# Editing a nanobody against a DUF7718 domain-containing protein

Target, a DUF7718 domain-containing protein from unclassified Elusimicrobiota (possibly one domain of it): MKEIAYFRIIDYQNRIRVRFLTFKGRVTEFLIQYETTIGDKWHPVVRYDTSHNRVHRDLLFRNGTKTKEFYGFKDFGSALTFALEDLVSNWKNYFQTFEEVKK

Starting nanobody, numbered sequentially along the chain: QVQLVESGGGLVQAGGSLRLSCAASGFTISSYFTAWYRQAPGKEREWVAAISSSGGYTRYADSVKGRFTISRDNAKNTVYLQMNSLKPEDTAVYYCNVLRLNLGGPDLYYWGQGTQVTVSA

Co-folded model of the target and the binder:
């Protein structure tokens, strides 16, 4: 079993955390997370992961609330690719929503 | 030669509908994650909608959810954006973008030239 972990840097305030495990060439679990800086600390904004043995997305709002959506991917490799592509394409919209949901 | 060409823009009254097309040549569009963006005068380009390479998953910005639908016709190598219940704030140049991430090498990333959508009050 191999672990791959790295950041995809967007700019000095924004990054995507990438972590996944492989076994025999297949993805067995992953966490893909868009993060932004607030006051010198990195805060999660969107997380895709497999923590419940299912692919799901958490939207994490500035007021501490969150929403969760589950996906029916049968292949975690395809799900990882989709998640990463979604965050690369869409991080600005996710950030705007994160900021708009304040207390 | 790789090319994306948007079409279907135009002038329409508020409440009207348009269907934008993003036609690919030189590559197979179903191998790519496809997104629509738009840029209004004096504003930053904003993400609108996306469809996964498999076509099984779609995403929409909150401002267009329920009004816009992204779809793909693989036989025509084309992605569509059906825009219903159009509002003046939807006025923008609409761009199509395709993305294929390569975990071990460079990303593949192509933009179209854009198509103007103007929604009159």

All structures and binding outcomes described here were computed rather than measured.

## Step 1: Leu101 to Ala, Leu103 to Asp, Gly104 to Glu

Against the starting design, the predicted outcome of these CDR3 edits was a large loss, with no reliable binding pose. The binder's Leu101 had packed against target Leu84, Glu85 and Val88, its backbone hydrogen-bonded to Glu85, while Leu103 lay on target Phe20. Gly104 had no steady contact. Trading hydrophobic bulk for a methyl group and acidic side chains probably suited this largely nonpolar patch poorly.

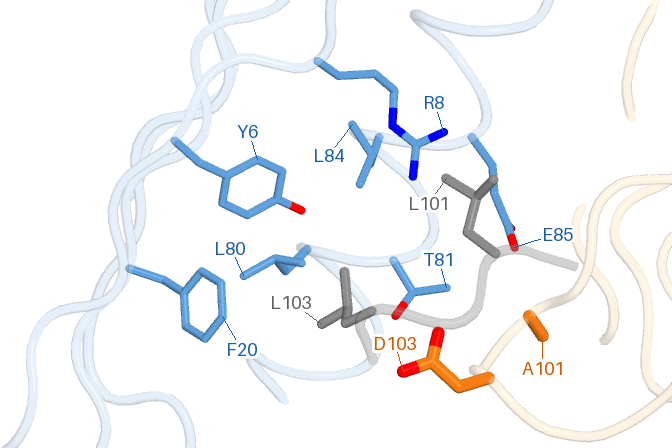
Leu101 to Ala and Leu103 to Asp on the earlier pose near target Phe20, Leu84 and Glu85, with old side chains gray, new ones orange and target residues blue. In every panel, a dashed line is a polar contact in that particular model; only those that persist from model to model count as bonds in the text.

## Step 2: Phe33 to Asn, Arg59 to Gln, Leu103 to Met

The predicted change in binding was a steep decrease, and no pose was dependable. In CDR1, Phe33 had rested on the target helix at Phe82, Glu85, Asp86 and Ser89. In CDR2, Arg59 had formed salt bridges with target Glu69 and Asp86 and hydrogen bonds with Tyr48 and Tyr71, despite the like charge of target Arg57 nearby. Losing the ring and the charge plausibly mattered more than the conservative methionine edit.

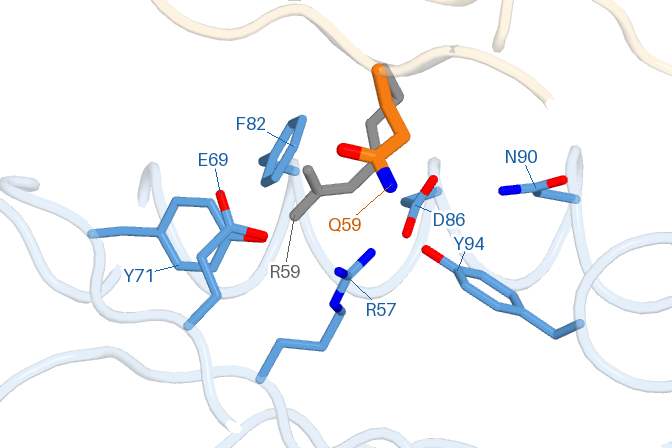
Arg59 to Gln on the earlier pose, near target Glu69, Tyr71 and Asp86.

## Step 3: Phe33 to Lys, Tyr57 to Val

These edits modified CDR1 and CDR2, and predicted affinity fell sharply, leaving the pose unresolved. The binder's Tyr57 had packed among target Tyr71, Phe73 and Phe82 and hydrogen-bonded to the backbone of Gly72 and Phe73. Valine lacks both the ring and the hydroxyl, and lysine was probably a poor substitute for Phe33 against target Phe82.

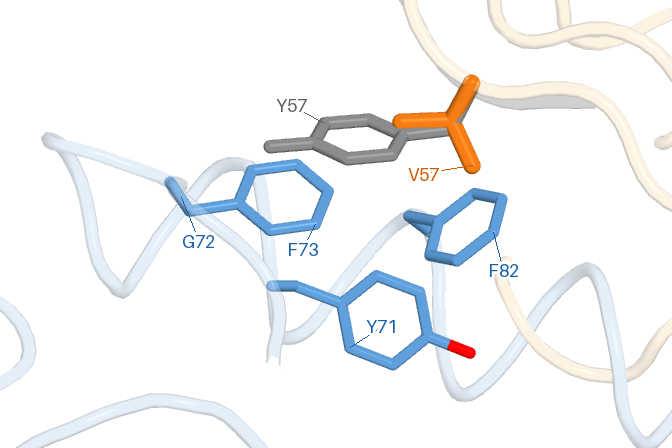
Tyr57 to Val on the earlier pose, near target Tyr71, Phe73 and Phe82.

## Step 4: Arg59 to Lys, Leu103 to Arg

Relative to the running best, the modelled outcome was a heavy loss, without a trustworthy pose. Lysine kept the charge at binder position 59 but lacked the flat guanidinium group, which can engage acids and tyrosine hydroxyls together. The other edit put a charge where leucine had met target Phe20. Either could have been responsible.

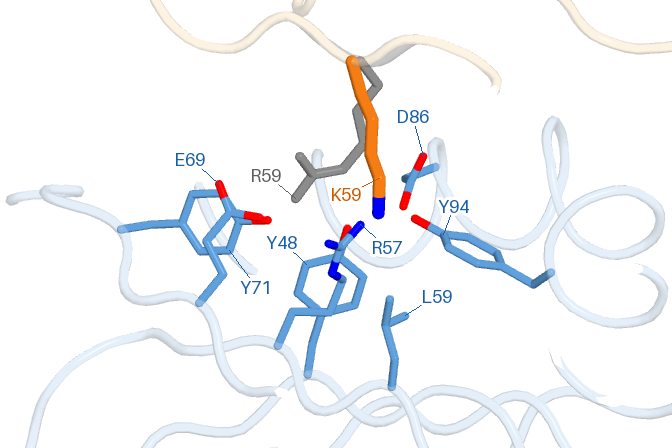
Arg59 to Lys on the earlier pose, near target Tyr48, Glu69 and Asp86.

## Step 5: Phe33 to Gly, Tyr57 to Gly

The computed change in binding for the glycine pair was a large decrease, and the binder could not be placed reliably. Both original rings had touched target Phe82. Removing them presumably left that residue and its neighbours uncovered, and may also have loosened the binder's loops.

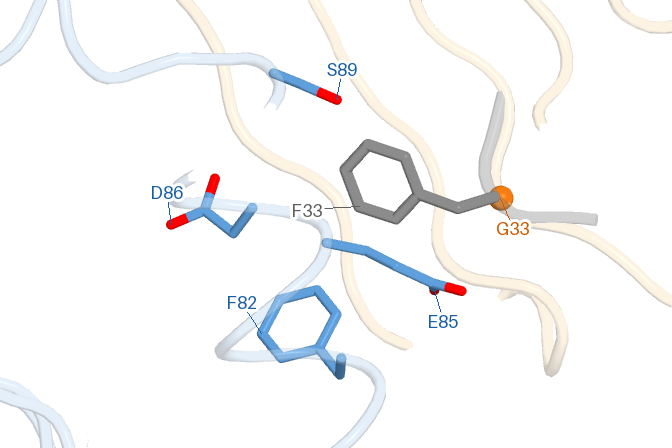
Phe33 to Gly on the earlier pose, near target Phe82, Glu85 and Asp86.

## Step 6: Ser52 to Asn, Arg59 to Ile

With CDR2 modified in this way, predicted affinity dropped steeply and no convincing pose emerged. The binder's Ser52 had sat against target Phe82, where asparagine may have been too bulky. Isoleucine could not reproduce the salt bridges or hydrogen bonds of Arg59.

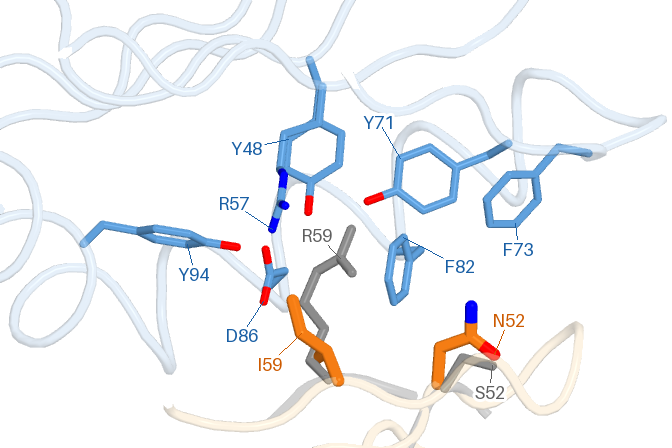
Arg59 to Ile and Ser52 to Asn on the earlier pose, near target Tyr48, Phe82 and Asp86.

## Step 7: Tyr57 to Met, Leu101 to Asn

The predicted outcome against the running best was a large loss, with the pose uncertain. Methionine can pack against aromatic rings, but it has no hydroxyl to offer the target backbone around Gly72. Asparagine put a polar amide where the binder's leucine had met target Leu84 and Val88, probably weakening that packing too.

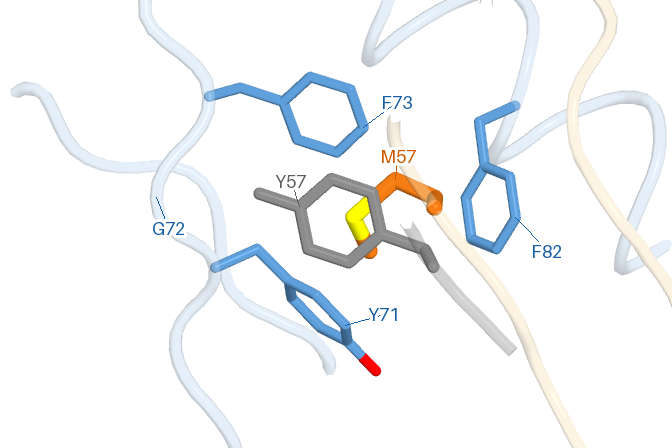
Tyr57 to Met, near target Tyr71, Gly72 and Phe73.

## Step 8: Leu99 to Asp, Leu103 to His

The predicted change in binding was a decrease, plain rather than large, though the pose was still unreliable. In CDR3, Leu99 had packed on target Glu85 and Val88, so aspartate likely introduced repulsion from Glu85. Histidine offered target Phe20 a more polar partner than leucine. The contacts did not explain why this loss was milder.

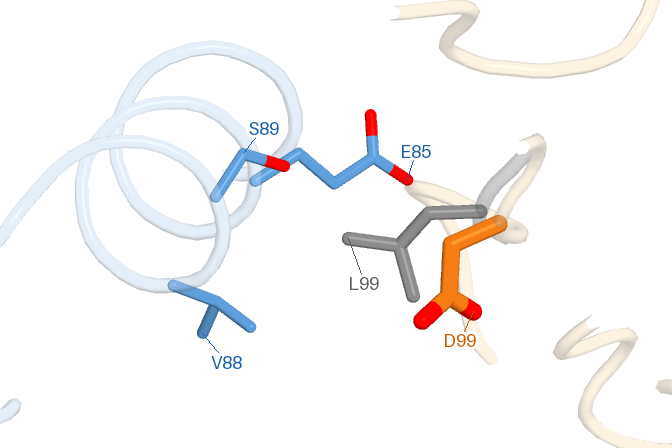
Leu99 to Asp on the earlier pose, near target Glu85 and Val88.

## Step 9: Ser52 to Ala, Leu99 to Gln, Asp107 to Glu

These edits altered CDR2 and CDR3, and modelled affinity fell sharply, with no settled pose. Glutamine made the binder's contact with target Glu85 and Val88 more polar, a plausible cost. The other edits were subtler: alanine removed a hydroxyl beside target Phe82, and glutamate lengthened the side chain that had formed a salt bridge with target Arg8.

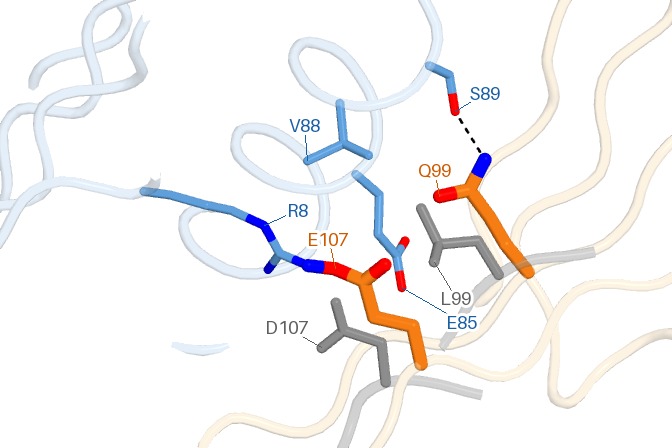
Leu99 to Gln and Asp107 to Glu, near target Arg8, Glu85 and Val88.

## Step 10: Phe33 to Glu, Arg59 to Tyr, Arg100 to Tyr

Compared with the running best, the computed outcome was a severe loss, and no credible pose was found. The binder's Arg100 had only grazed target Glu85. Together, the edits removed positive charges and added a negative one opposite target Glu85 and Asp86, which probably compounded the loss of the Phe33 ring.

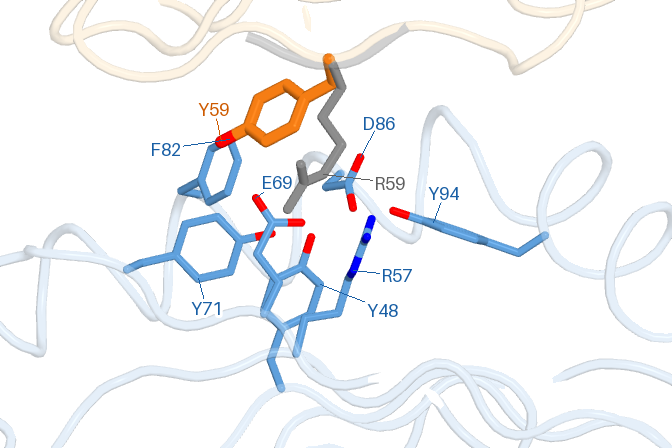
Arg59 to Tyr on the earlier pose, near target Glu69, Tyr71 and Asp86.

## Step 11: Arg59 to Met, Leu99 to Lys, Leu103 to Val

The predicted change in binding was a large decrease, with the binder's placement in doubt. Methionine kept much of arginine's length but not its polar bonding, and valine shortened the reach toward target Phe20. Lysine might have paired with target Glu85, but any such benefit was not enough.

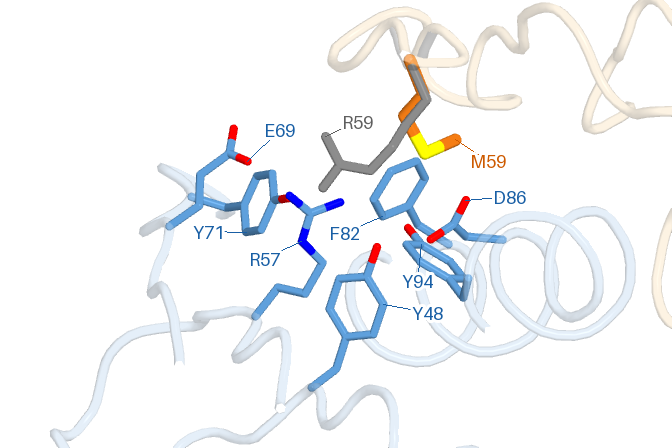
Arg59 to Met on the earlier pose, near target Tyr48, Glu69 and Asp86.

## Step 12: Phe33 to Leu, Leu99 to Asn, Leu101 to Tyr

Once CDR1 and CDR3 were modified, predicted affinity fell steeply and the pose was undetermined. Leucine kept binder position 33 hydrophobic but lost the flat face against target Phe82. Asparagine gave up nonpolar packing on target Val88, and tyrosine may have crowded the space beside target Leu84.

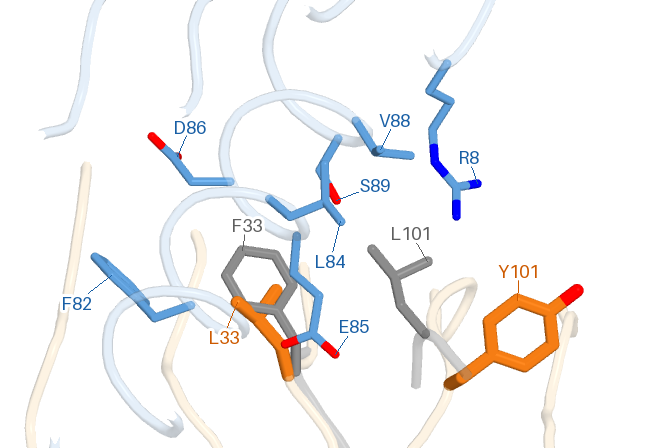
Leu101 to Tyr and Phe33 to Leu on the earlier pose, near target Phe82, Leu84 and Val88.

## Step 13: Phe33 to Tyr, Tyr109 to Arg

The predicted outcome against the running best was a large gain, and both edits were carried forward. The pose shifted. Tyr33 kept the contacts with target Phe82 and Glu85 and reached Thr81 in place of Asp86 and Ser89. In CDR3, Tyr109 had made no steady contact, whereas Arg109 formed a salt bridge with target Glu85. Keeping the ring while adding a complementary charge plausibly helped, although neither edit was tested alone.

Elsewhere, the binder's Ser52 gained packing on target Phe73, Ser53 a hydrogen bond to Ser78, and Arg59 packing on Asp86. The framework gave up contacts: Tyr37 with the backbone of target Ser89, Glu44 with Lys92, and Trp47 with Asn93.

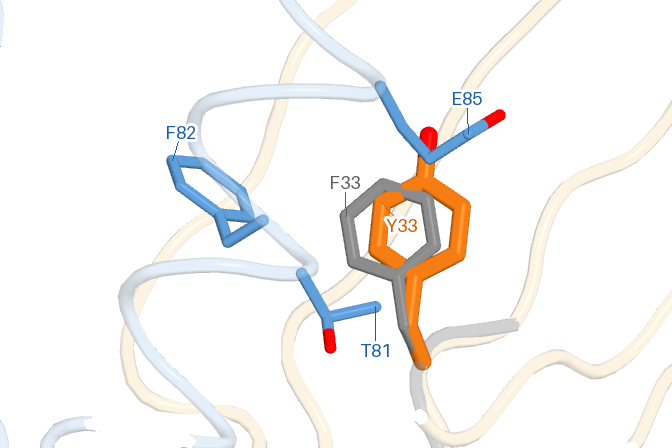
Phe33 to Tyr near target Thr81, Phe82 and Glu85, with the old binder laid onto the new pose.

## Step 14: Ser53 to Tyr, Tyr57 to Lys, Leu101 to Phe

The modelled change in binding from the new running best was a sharp decrease, with no dependable pose. Tyrosine was probably too long to preserve the hydrogen bond from the binder's Ser53 to target Ser78. Lysine removed the ring nestled among target Tyr71, Phe73 and Phe82, and phenylalanine enlarged a side chain that had come to rest on target Leu80.

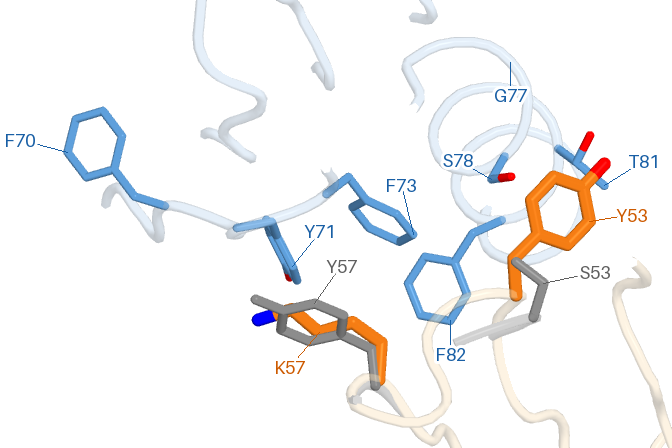
Tyr57 to Lys and Ser53 to Tyr on the earlier pose, near target Phe73, Ser78 and Phe82.

## Step 15: Tyr33 to Ile, Ser52 to Val, Leu99 to Arg

These edits touched every CDR, and predicted affinity dropped heavily, leaving no reliable pose. Isoleucine removed the ring from target Phe82, and valine added branching against target Phe73 and Phe82. Leu99 had packed on target Thr81 and Glu85. Arginine there may have fitted poorly, or competed with the binder's Arg109 for the same acid.

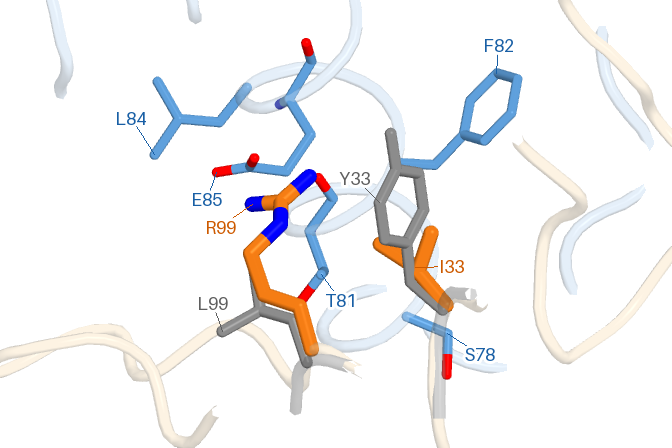
Tyr33 to Ile and Leu99 to Arg on the earlier pose, near target Thr81, Phe82 and Glu85.

## Step 16: Tyr33 to Gly, Ser52 to Arg

Relative to the running best, the computed outcome was a large loss, and the pose was unresolved. Glycine stripped away the side chain covering target Thr81, Phe82 and Glu85. Arginine probably could not fit where the binder's small serine had met target Phe73 and Phe82.

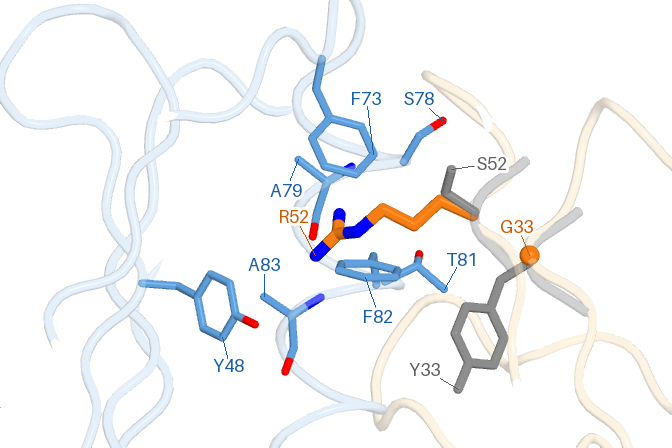
Ser52 to Arg and Tyr33 to Gly on the earlier pose, near target Phe73, Thr81 and Phe82.

## Step 17: Ser54 to Asn, Leu99 to Ile, Asp107 to Pro

The predicted change in binding was a clear increase, and all three edits were kept. Ile99 preserved leucine's packing on target Thr81 and Glu85. Asn54 just brushed target Phe73, where serine had made no steady contact. Neither Asp107 nor Pro107 held a contact in this pose.

The binder's Leu103 left target Phe20 and Val27 and gained Gly25, while Leu101 lost target Leu80. These contacts did not readily explain the gain. Proline may have stiffened CDR3, but no edit was isolated.

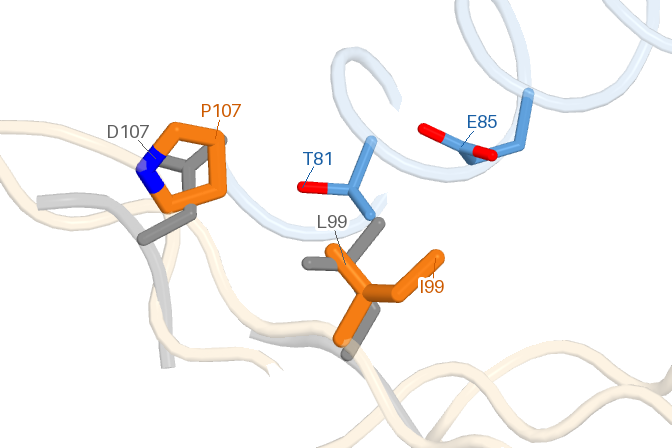
Leu99 to Ile and Asp107 to Pro, with target Thr81 and Glu85.

## Step 18: Ile99 to Glu, Arg109 to Glu

With CDR3 made more acidic, predicted affinity fell sharply and no convincing pose remained. Both binder residues had contacted target Glu85, Ile99 by packing and Arg109 through a salt bridge. Glutamates there most likely turned attraction into repulsion, and the edits were discarded.

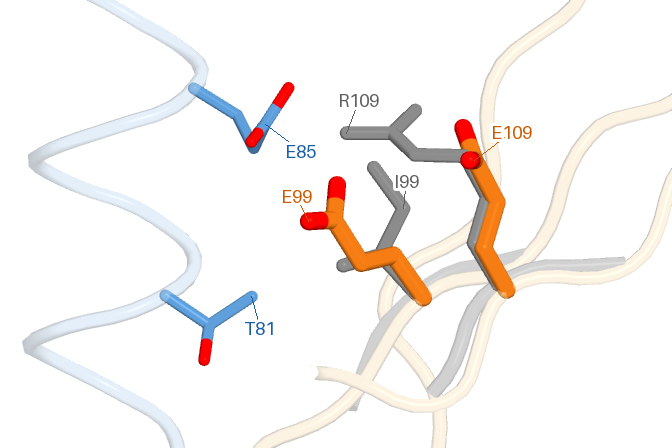
Ile99 to Glu and Arg109 to Glu on the earlier pose, near target Thr81 and Glu85.

## The final design

The best design came from step 17 and carried Tyr33, Asn54, Ile99, Pro107 and Arg109. It was predicted to bind far better than the start, with a confidently modelled interface.

Final sequence: QVQLVESGGGLVQAGGSLRLSCAASGFTISSYYTAWYRQAPGKEREWVAAISSNGGYTRYADSVKGRFTISRDNAKNTVYLQMNSLKPEDTAVYYCNVIRLNLGGPPLRYWGQGTQVTVSA

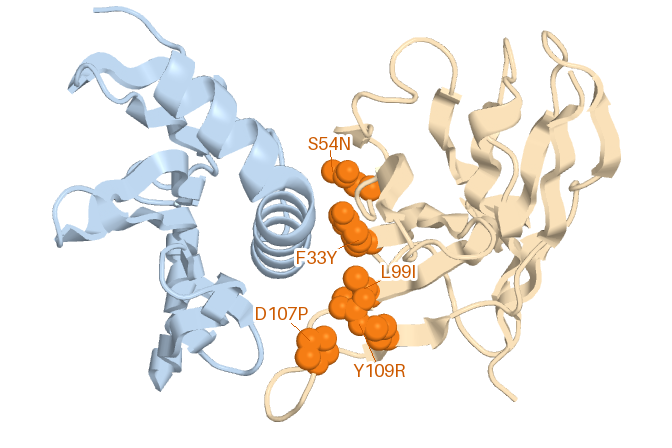
The final complex, with the target pale blue, the binder pale orange and side chains that differ from the start as orange spheres.

## What the predictions favored

The interface centred on the target helix bearing Thr81, Phe82, Glu85 and Asp86, and on the loop from Tyr71 to Phe73. The predictions favored aromatic binder residues around target Phe82: tyrosine at 33 against the helix, and tyrosine at 57 packing on the loop and hydrogen-bonding to its backbone. Small serines suited binder positions 52 and 53, the latter bonding to target Ser78.

The target's acids were best met by arginines, with binder Arg59 pairing with Asp86 while bonding to Tyr48 and Tyr71, and binder Arg109 pairing with Glu85. Binder position 99 favored a branched aliphatic side chain. More peripherally, the binder's Trp47 lay on target Ser89 and Asn90, and Leu103 on target Thr22 and Gly25.

The predictions disfavored designs that lost either ring, replaced Arg59 even with lysine, enlarged Ser52, made position 99 polar or charged, or placed acids opposite target Glu85. Because every step combined edits, these preferences remained inferences from recurring patterns.